# Gamma-parvin-like isoform X1 and a Helical Minibinder: A Case Study in Interface Edits

The target is gamma-parvin-like isoform X1 from Clupeocephala, possibly a single domain of it.

Target sequence: MADRGAEEEKGELGSRQGGERKMIIQSTSLNDPKLNKLKEVLVEWINKTLKVEHIVVRSLEEDLYDGLVFHHLLRRLADVHVHVEEIALSTDAQVRKLEVILTALNETLEMNEETVKWNVKLIHSRDLLATLHLLVAIARRFQPDLVLPPNVSVEVIQCEVTKSGVKADKQTEFITFQRSVKILLPY

Starting binder, the first reference: SEEEEIEEELEGRADSNAYRQVLRVIRYLQFVAEDDEDEEELEAAFARIARLLKQIAEQVDEGEGEIRRIIRRVRRLLKRLRRRARARAQ

Predicted complex (target, then binder):
Amino acid sequence: MADRGAEEEKGELGSRQGGERKMIIQSTSLNDPKLNKLKEVLVEWINKTLKVEHIVVRSLEEDLYDGLVFHHLLRRLADVHVHVEEIALSTDAQVRKLEVILTALNETLEMNEETVKWNVKLIHSRDLLATLHLLVAIARRFQPDLVLPPNVSVEVIQCEVTKSGVKADKQTEFITFQRSVKILLPY
Amino acid sequence: SEEEEIEEELEGRADSNAYRQVLRVIRYLQFVAEDDEDEEELEAAFARIARLLKQIAEQVDEGEGEIRRIIRRVRRLLKRLRRRARARAQ
């Protein structure tokens, strides 16, 4: 087990020793105009898509955690109808609803389990990064004509608690990627 | 407006799921009341809002009297708005 900065996992940020890592978006990235433009495009897209369902999103950070928006996106865009209550009010009901919805989304998106960047815990805890990854995946698959700002990324710090203290590593996490034709041409 | 008064009250308490869901409803009511042109579309929006409020009310504990009072107030507001919209269509 090599010490690549990841062997001693675990953030003190709501997790316990050795088992988990926390990814924290740096404040400079949260104020980045490129990220804000991506959020704006996604909010506008959701509101246009779900207008017939009479659902309005004002904040990606606050309005998606309970599964209502993802439930309707799955129905409207993929024609997938899951049998769950539309409104889930208790924490347990919301988690159970998200389990069903994310299972259906992962199947419909044909996600590789090793590359999935969202889960029930992250979405329900209002993790912006996981929420953005999921929304971009849905848009790319079911709304390919939607123009997303290219090459949007955020700086994150992964925090792990180790026996020698808190270990923090900086990473760049890409949210959107624009493929170049020159990259695809072999020589 | 009454929508704005309810919104302000809810924003002060939006740390629970029940308050957050009712806040979502009242914000949508504000949007619908300002922007809908078609009576048929407006009635569909009001019917969905009524359905959402019913689902929320069914899941709120009986001991949560304050949120139940707010839900009743939103229901009365919704009835008034629906009557107003129908009268304008005449």
């Amino acid at each position: 087990m090599a010490d690549r900065g990841a062997e001693e996992e675990k953030g003190e940020l709501g997790s316990r020793q050795g088992g988990e890592r926390k990814m924290i978006i740096q404040s400079t990235s949260l104020n980045d105009p490129k990220l804000n433009k991506l959020k704006e495009v996604l909010v506008e897209w959701i509101n246009k898509t779900l207008k017939v369902e009479h659902i309005v999103v004002r904040s990606l950070e606050e309005d998606l955690y309970d599964g209502l928006v993802f439930h309707h996106l799955l129905r409207r865009l993929a024609d997938v109808h899951v049998h769950v209550e539309e409104i889930a009010l208790s924490t347990d009901a919301q988690v159970r609803k998200l389990e069903v919805i994310l299972t259906a989304l992962n199947e419909t998106l044909e996600m590789n389990e090793e590359t999935v960047k969202w889960n029930v815990k992250l979405i329900h805890s209002r993790d912006l990064l996981a929420t953005l990854h999921l929304l971009v995946a849905i848009a790319r698959r079911f709304q390919p004509d939607l123009v997303l700002p290219p090459n949007v990324s955020v700086e994150v710090i992964q925090c792990e608690v180790t026996k020698s203290g808190v270990k923090a590593d900086k990473q760049t996490e890409f949210i959107t990627f624009q493929r170049s034709v020159k990259i695809l041409l072999p020589y | 407006s009454e929508e704005e008064e309810i919104e302000e009250e809810l924003e002060g308490r939006a740390d629970s799921n029940a308050y957050r869901q009712v806040l979502r409803v009242i914000r949508y009511l504000q949007f619908v009341a300002e922007d809908d042109e078609d009576e048929e579309e407006l009635e569909a929006a009001f019917a969905r809002i009524a359905r959402l409020l019913k689902q929320i009310a069914e899941q709120v504990d009986e001991g949560e009297g304050e949120i139940r009072r707010i839900i009743r107030r939103v229901r009365r507001l919704l009835k008034r708005l629906r009557r107003r919209a129908r009268a304008r269509a005449q």

Every structure and every binding outcome described here is computed by a model; none has been measured.

## E7D + R24V

The first candidate edits two charged binder residues. Glu7, in helix 1, forms a salt bridge with the target's Arg58. Arg24, in helix 2, hydrogen-bonds to the backbone of target Asp63, forms a salt bridge with Asp66 and packs against Leu68.

Carrying E7D + R24V, the binder is predicted to attach to the target far less firmly, and the starting design remains the reference. The model finds no reliable placement for this candidate, so its new contacts cannot be described. A likely contributor is Val24, which has neither the charge nor the hydrogen-bonding groups to replace arginine beside two aspartates. Asp7 keeps its negative charge on a shorter side chain, and its share of the loss is unknown.

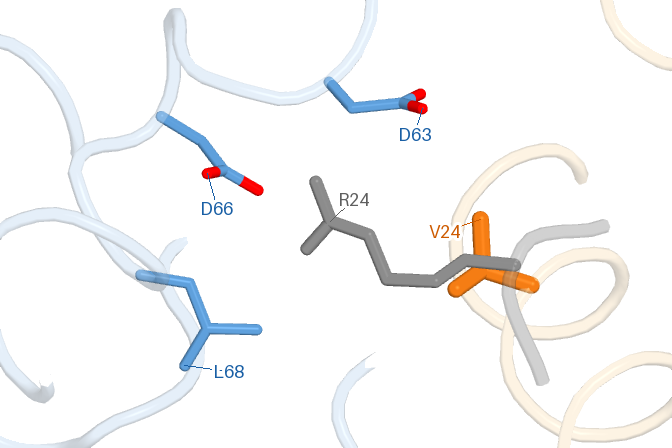
Close-up of R24V, with the old side chain in gray, the new one in orange and target residues Asp63, Asp66 and Leu68 in blue. Only one of the repeated predictions is pictured each time, with dashes for its possible hydrogen bonds; only those that persist from model to model count as bonds in the text.

## R24N + R48Y

This candidate edits Arg24 again, together with Arg48 in helix 3. In the reference, Arg48 hydrogen-bonds to the backbone of target Glu53 and to His72, forms a salt bridge with Glu86, and packs on Glu53 and His54.

If R24N + R48Y is introduced, the predicted verdict for binding is severe impairment. The reference stands. Again no trustworthy pose emerges. Both edits remove a positive charge from a site facing target acids, which probably hurts, though the pair does not show which loss matters more.

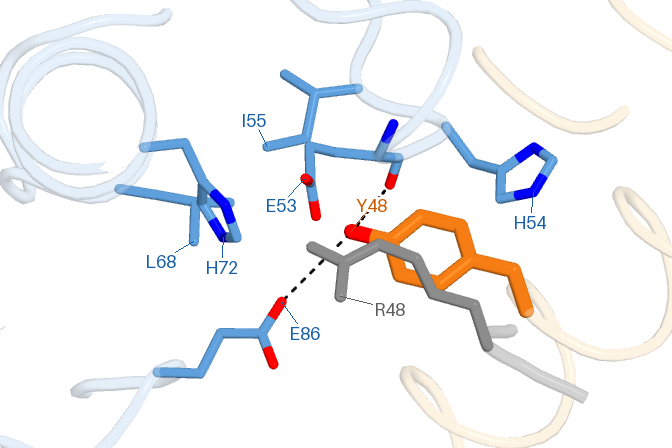
Close-up of R48Y near target residues Glu53, His54, Ile55, Leu68, His72 and Glu86.

## R24H + A45N

Here Arg24 becomes histidine, while Ala45 in helix 3, a small residue packed on the target's His54, becomes asparagine.

Basically, R24H + A45N pushes predicted binding nowhere: the candidate ranks about level with the reference, which is kept. The binder shifts in its modelled pose. His24 now hydrogen-bonds to the backbone of target His54 and packs on Ile55, leaving Asp63, Asp66 and Leu68 behind; Asn45 makes only marginal contact with His54. Elsewhere, binder Arg48 gains a salt bridge with target Glu53, while binder Arg20 loses its own with Glu62. The even result may reflect new contacts offsetting lost ones, with histidine still able to offer a polar, aromatic side chain.

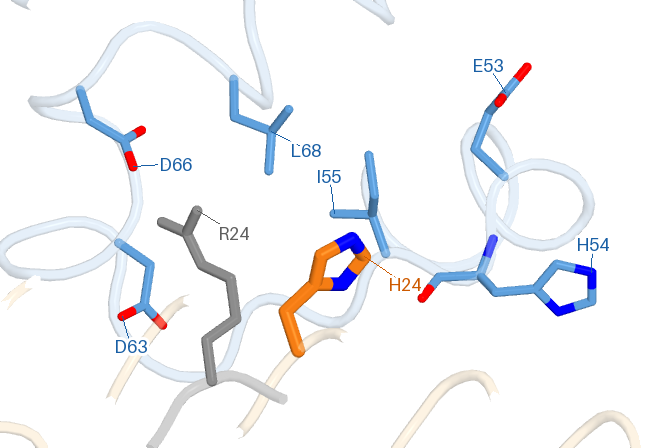
Close-up of R24H near target residues Glu53, His54, Ile55, Asp63, Asp66 and Leu68.

## Q21N + R48F

Gln21, in helix 2, hydrogen-bonds to target Asp66 and packs on Leu89. It is shortened to asparagine, while Arg48, with the polar and charged contacts described above, becomes phenylalanine.

Q21N + R48F gives what is likely a better binder than the reference, according to the prediction, and it becomes the new reference. Asn21 packs on target Ile87 and Leu89 without the bond to Asp66. Phe48 gives up arginine's salt bridge and hydrogen bonds and packs on Ile55 and His72. A plausible reason is that an aromatic ring suits this partly greasy surface, but the two edits arrive together and neither can claim the gain.

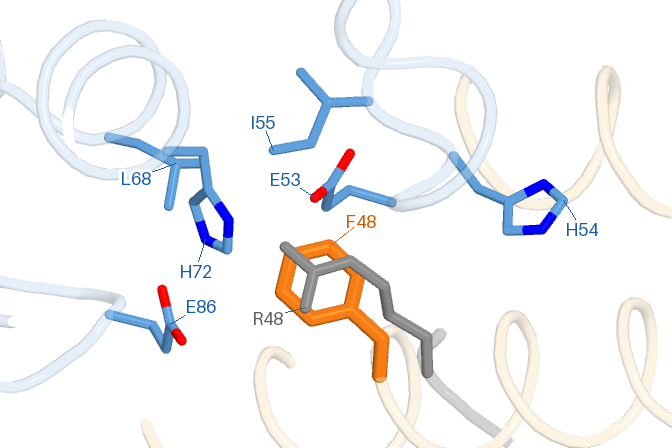
Close-up of R48F near target residues Glu53, His54, Ile55, Leu68, His72 and Glu86.

## Q30L + Q59Y

Gln30, in helix 2, only grazes the target's Arg58. Gln59, in helix 3, hydrogen-bonds to the backbone of target Ile87 and Leu89 and packs on Leu89. The edits replace them with leucine and tyrosine.

The predicted change in binding for Q30L + Q59Y is a decrease, so the reference is unchanged. Leu30 still only grazes Arg58. Tyr59 packs on Leu89 and Ser90 but makes neither backbone hydrogen bond. Losing those bonds is a reasonable explanation, although binder Asn17 also loses its contacts with target Tyr65 and Leu89 side chains, and the pair leaves the cause open.

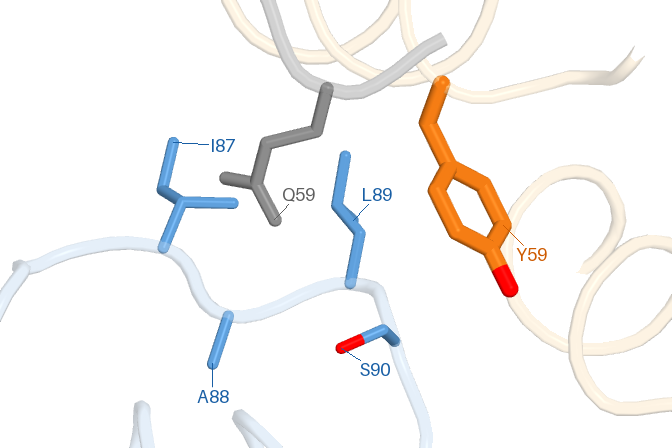
Close-up of Q59Y near target residues Ile87, Ala88, Leu89 and Ser90.

## N17K + A18Y

Asn17, in helix 2, is well connected in the reference: it hydrogen-bonds to target Tyr65 and Gln94 and to the backbone of Leu89, and packs on Leu89. Its neighbor Ala18 lies only at the edge of contact with Leu89. The edits bring in lysine and tyrosine, both much larger.

For N17K + A18Y, predicted binding to the target is far lower, and the reference is retained. The model cannot place the binder with confidence. Added bulk where the helix sits close to the target is a likely problem, but the effects of the two edits cannot be separated.

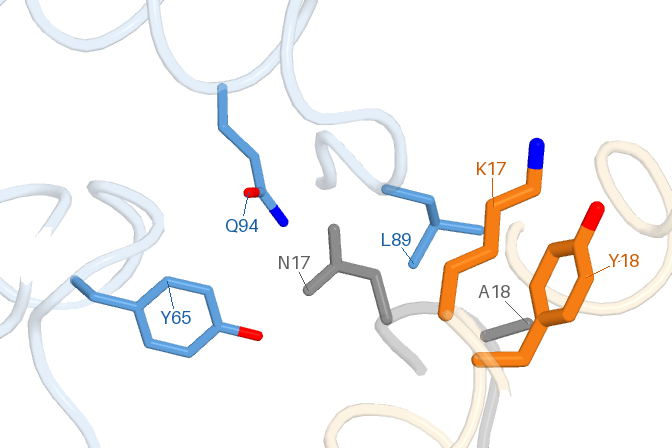
Close-up of N17K and A18Y near target residues Tyr65, Leu89 and Gln94.

## N17P

This candidate changes Asn17 alone, replacing the same network around target Tyr65, Leu89 and Gln94 with proline.

Carrying N17P, the binder is expected to attach far less firmly. The reference does not move. No dependable pose is available, so the loss cannot be traced contact by contact. Proline's side chain has no polar group with which to replace asparagine's hydrogen bonds, which probably accounts for at least part of the fall.

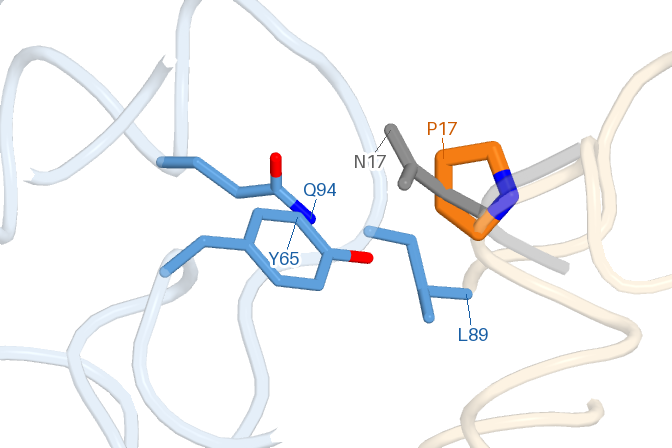
Close-up of N17P near target residues Tyr65, Leu89 and Gln94.

## L52F

Leu52, in helix 3, packs on target Glu86 and Ile87. The single edit exchanges it for phenylalanine, another hydrophobic residue, but larger and aromatic.

If L52F is introduced, the predicted verdict for binding is improvement, and this candidate becomes the reference. Phe52 keeps its packing on Ile87 and adds Leu68. Around it, binder Tyr28 gains a hydrogen bond to target His54, while binder Ala45 loses its packing there. The larger ring probably covers more of the target's hydrophobic surface than leucine does.

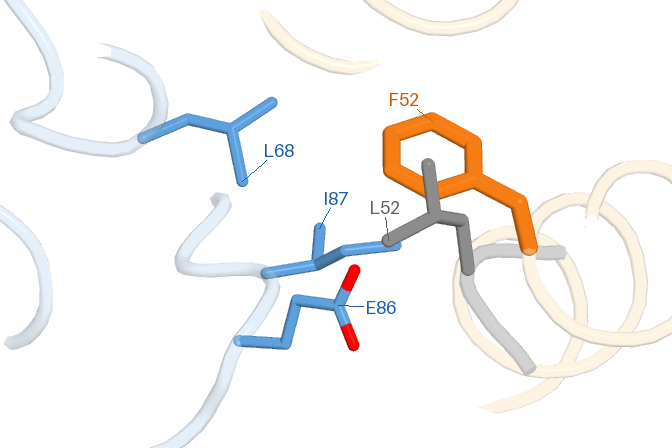
Close-up of L52F near target residues Leu68, Glu86 and Ile87.

## F48R + F52M

Two helix 3 phenylalanines are edited. In the current reference, Phe48 packs on target His54 and Glu86, and Phe52 packs on Leu68 and Ile87. Arginine returns at 48, and methionine enters at 52.

Basically, F48R + F52M pushes predicted binding sharply downward, and the reference holds. This time a pose can be read. Arg48 hydrogen-bonds to the backbone of target Glu53, packs on Glu53 and Ile55, and forms a salt bridge with Glu86. Met52 packs on Ile87 but no longer on Leu68. That lost hydrophobic contact may matter, yet the visible changes do not fully explain so large a drop, and the pair does not assign blame.

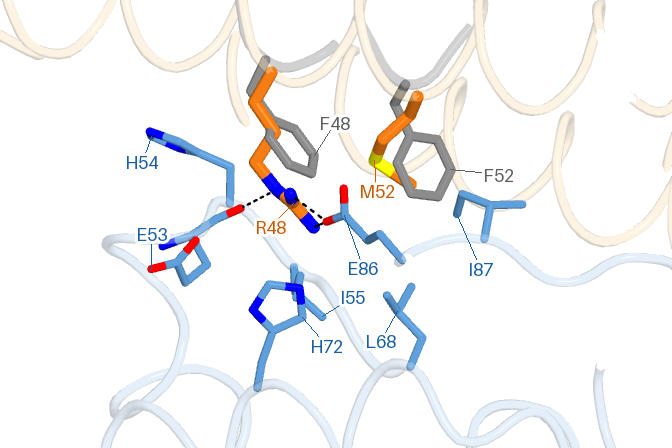
Close-up of F48R and F52M near target residues Glu53, His54, Ile55, Leu68, His72, Glu86 and Ile87.

## F48R + Q55D

Phe48, packed on target His54 and Glu86, is again changed to arginine. Its partner edit is at Gln55, in helix 3, which packs on Ile87 and becomes aspartate. Phe52 is untouched.

F48R + Q55D gives what is likely a better binder than the reference, by the model's estimate, and it takes over as the reference. Arg48 hydrogen-bonds to the backbone of target Val52 and packs on Glu53 and His54. Asp55 still packs on Ile87, despite sitting near the like-charged Glu86. Binder Tyr28 also gains contacts with target Lys51 and Ile55. The contacts do not reveal which change drives the gain; Asp55's nearness to Glu86 would, if anything, be expected to count against it.

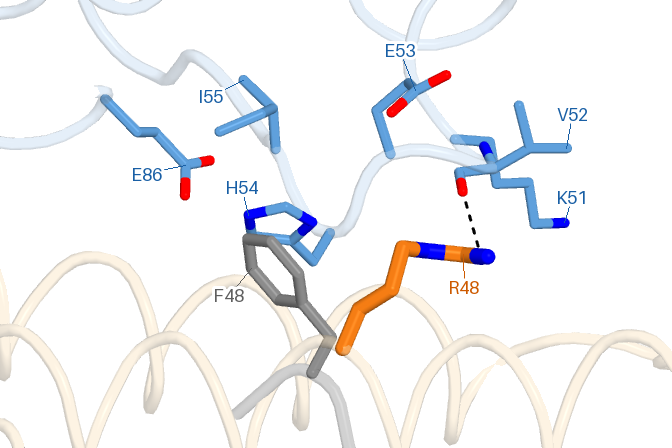
Close-up of F48R near target residues Lys51, Val52, Glu53, His54, Ile55 and Glu86.

## R20W + R48K

Arg20, in helix 2, forms a salt bridge with target Glu62 and packs on Tyr65, though it lies near the like-charged Arg126. It becomes tryptophan. Arg48, bonded to the backbone of Val52 and packed on Glu53 and His54, becomes lysine.

The predicted change in binding for R20W + R48K is a large decrease; the reference is kept. The binder's placement is too uncertain to interpret. Tryptophan is uncharged and cannot restore the salt bridge with Glu62, a probable cost. Lysine preserves the charge at 48, and its own effect remains unresolved.

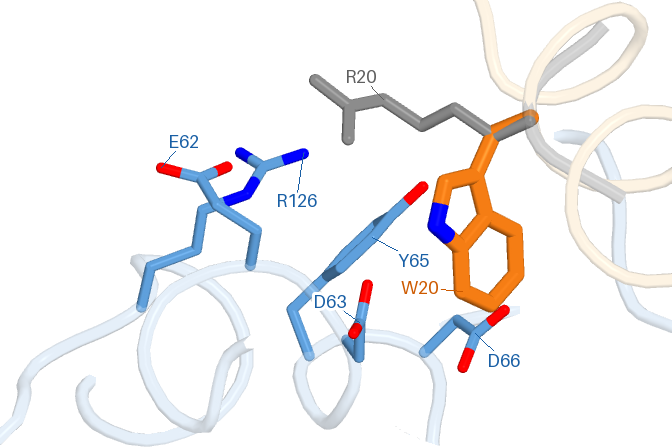
R20W laid onto the earlier design's pose, near target residues Glu62, Asp63, Tyr65, Asp66 and Arg126.

## Q59M

Gln59 is edited alone. In the reference it hydrogen-bonds to the backbone of target Ile87 and packs on Leu89; methionine is similar in length but largely nonpolar.

For Q59M, predicted binding to the target is far lower, and the reference remains. No pose is firm enough to show what Met59 touches. Since length is roughly preserved, the likeliest loss is the amide group that bonds to the target's backbone.

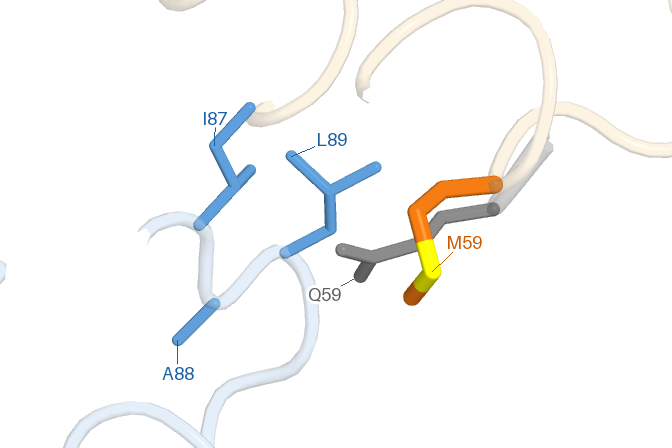
Q59M laid onto the earlier design's pose, near target residues Ile87, Ala88 and Leu89.

## R27K

Arg27, in helix 2, packs on the target's Arg58 even though both are positively charged. The edit to lysine keeps the charge and changes the shape of the group that carries it.

Carrying R27K, the binder is predicted to attach far less firmly, so the reference stays in place. The pose is unreliable. Net charge cannot explain the result, because it is unchanged; lysine's lack of arginine's broad, flat end group may weaken the packing, but the size of the drop remains largely unexplained.

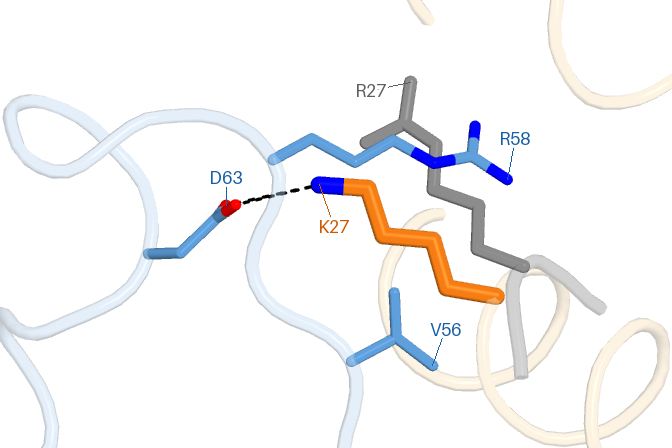
Close-up of R27K near target residues Val56, Arg58 and Asp63.

## V25M

Val25, in helix 2, has no steady contact with the target. Methionine gives this position a longer, more flexible side chain.

If V25M is introduced, the predicted verdict for binding is impairment, and the reference is not replaced. Met25 makes only slight contact with target His54 and Ile55, while the whole pose shifts. Binder Glu7 loses its salt bridge with target Arg58, and binder Asn17 loses its hold on Leu89. The extra length probably disturbs the fit without earning a useful contact.

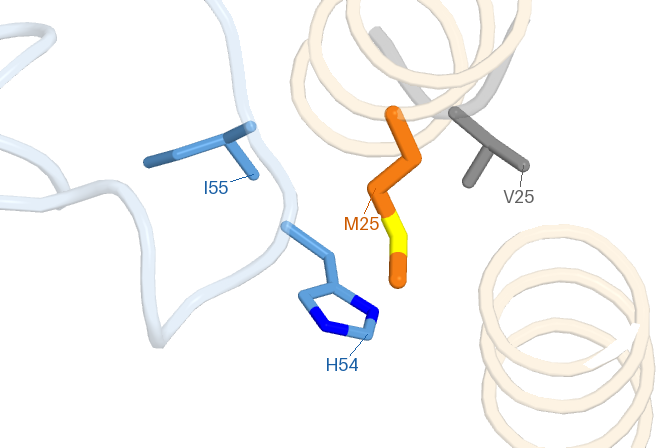
Close-up of V25M near target residues His54 and Ile55.

## R48Q + V60I

Arg48, with its bond to the backbone of target Val52 and its packing on Glu53 and His54, becomes glutamine. Val60, in a loop at the edge of contact with Leu89, becomes the slightly larger isoleucine.

Basically, R48Q + V60I pushes predicted binding steeply downward, leaving the reference as it was. The model offers no secure pose. Glutamine is polar but uncharged, so it may serve poorly beside Glu53; whether V60I adds to the damage is unknown.

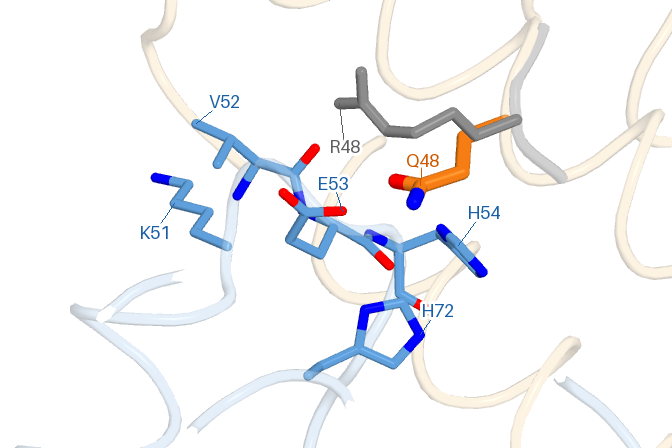
R48Q laid onto the earlier design's pose, near target residues Lys51, Val52, Glu53, His54 and His72.

## The Best Design

The best design overall is the F48R + Q55D candidate. It differs from the starting binder by Q21N, L52F and Q55D, with position 48 back to arginine, and is predicted to bind far better than the start.

Final binder: SEEEEIEEELEGRADSNAYRNVLRVIRYLQFVAEDDEDEEELEAAFARIARFLKDIAEQVDEGEGEIRRIIRRVRRLLKRLRRRARARAQ

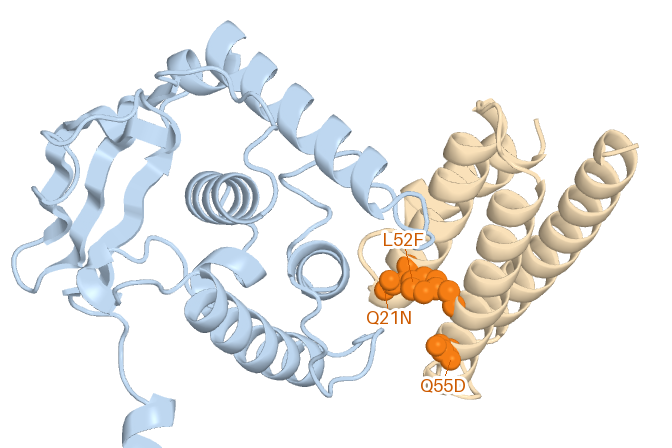
The whole final complex, with the target in pale blue, the binder in pale orange and the side chains that differ from the start as orange spheres.

## What This Target Wants from a Binder

The predictions favor a two-helix grip that combines charge, backbone hydrogen bonds and hydrophobic packing.

In helix 2, Asn17 and Arg27 are the clearest residues to keep: N17P and R27K each fail alone. Position 17 favors a compact polar side chain. At 24, arginine meets the target's Asp63 and Asp66; histidine is tolerated in one pair, while valine and asparagine appear only in pairs that do far worse. Arg20 suits Glu62, though tryptophan was tested only in company. Val25 is best left small.

In helix 3, position 52 favors phenylalanine against Leu68 and Ile87, the one gain here that belongs to a single edit. Position 59 favors glutamine, which reaches the target's backbone: methionine fails alone, and tyrosine falls short in a pair. Position 48 resists a simple rule. Arginine and phenylalanine both occur in improved designs, whereas tyrosine, lysine and glutamine occur only in failing pairs. Asn21 and Asp55 belong to successful pairs, but their separate value is unproven.

What to avoid, on these predictions, is giving up a hydrogen bond to the target's backbone for grease alone, assuming that lysine can stand in for arginine, or adding length where the helix already fits.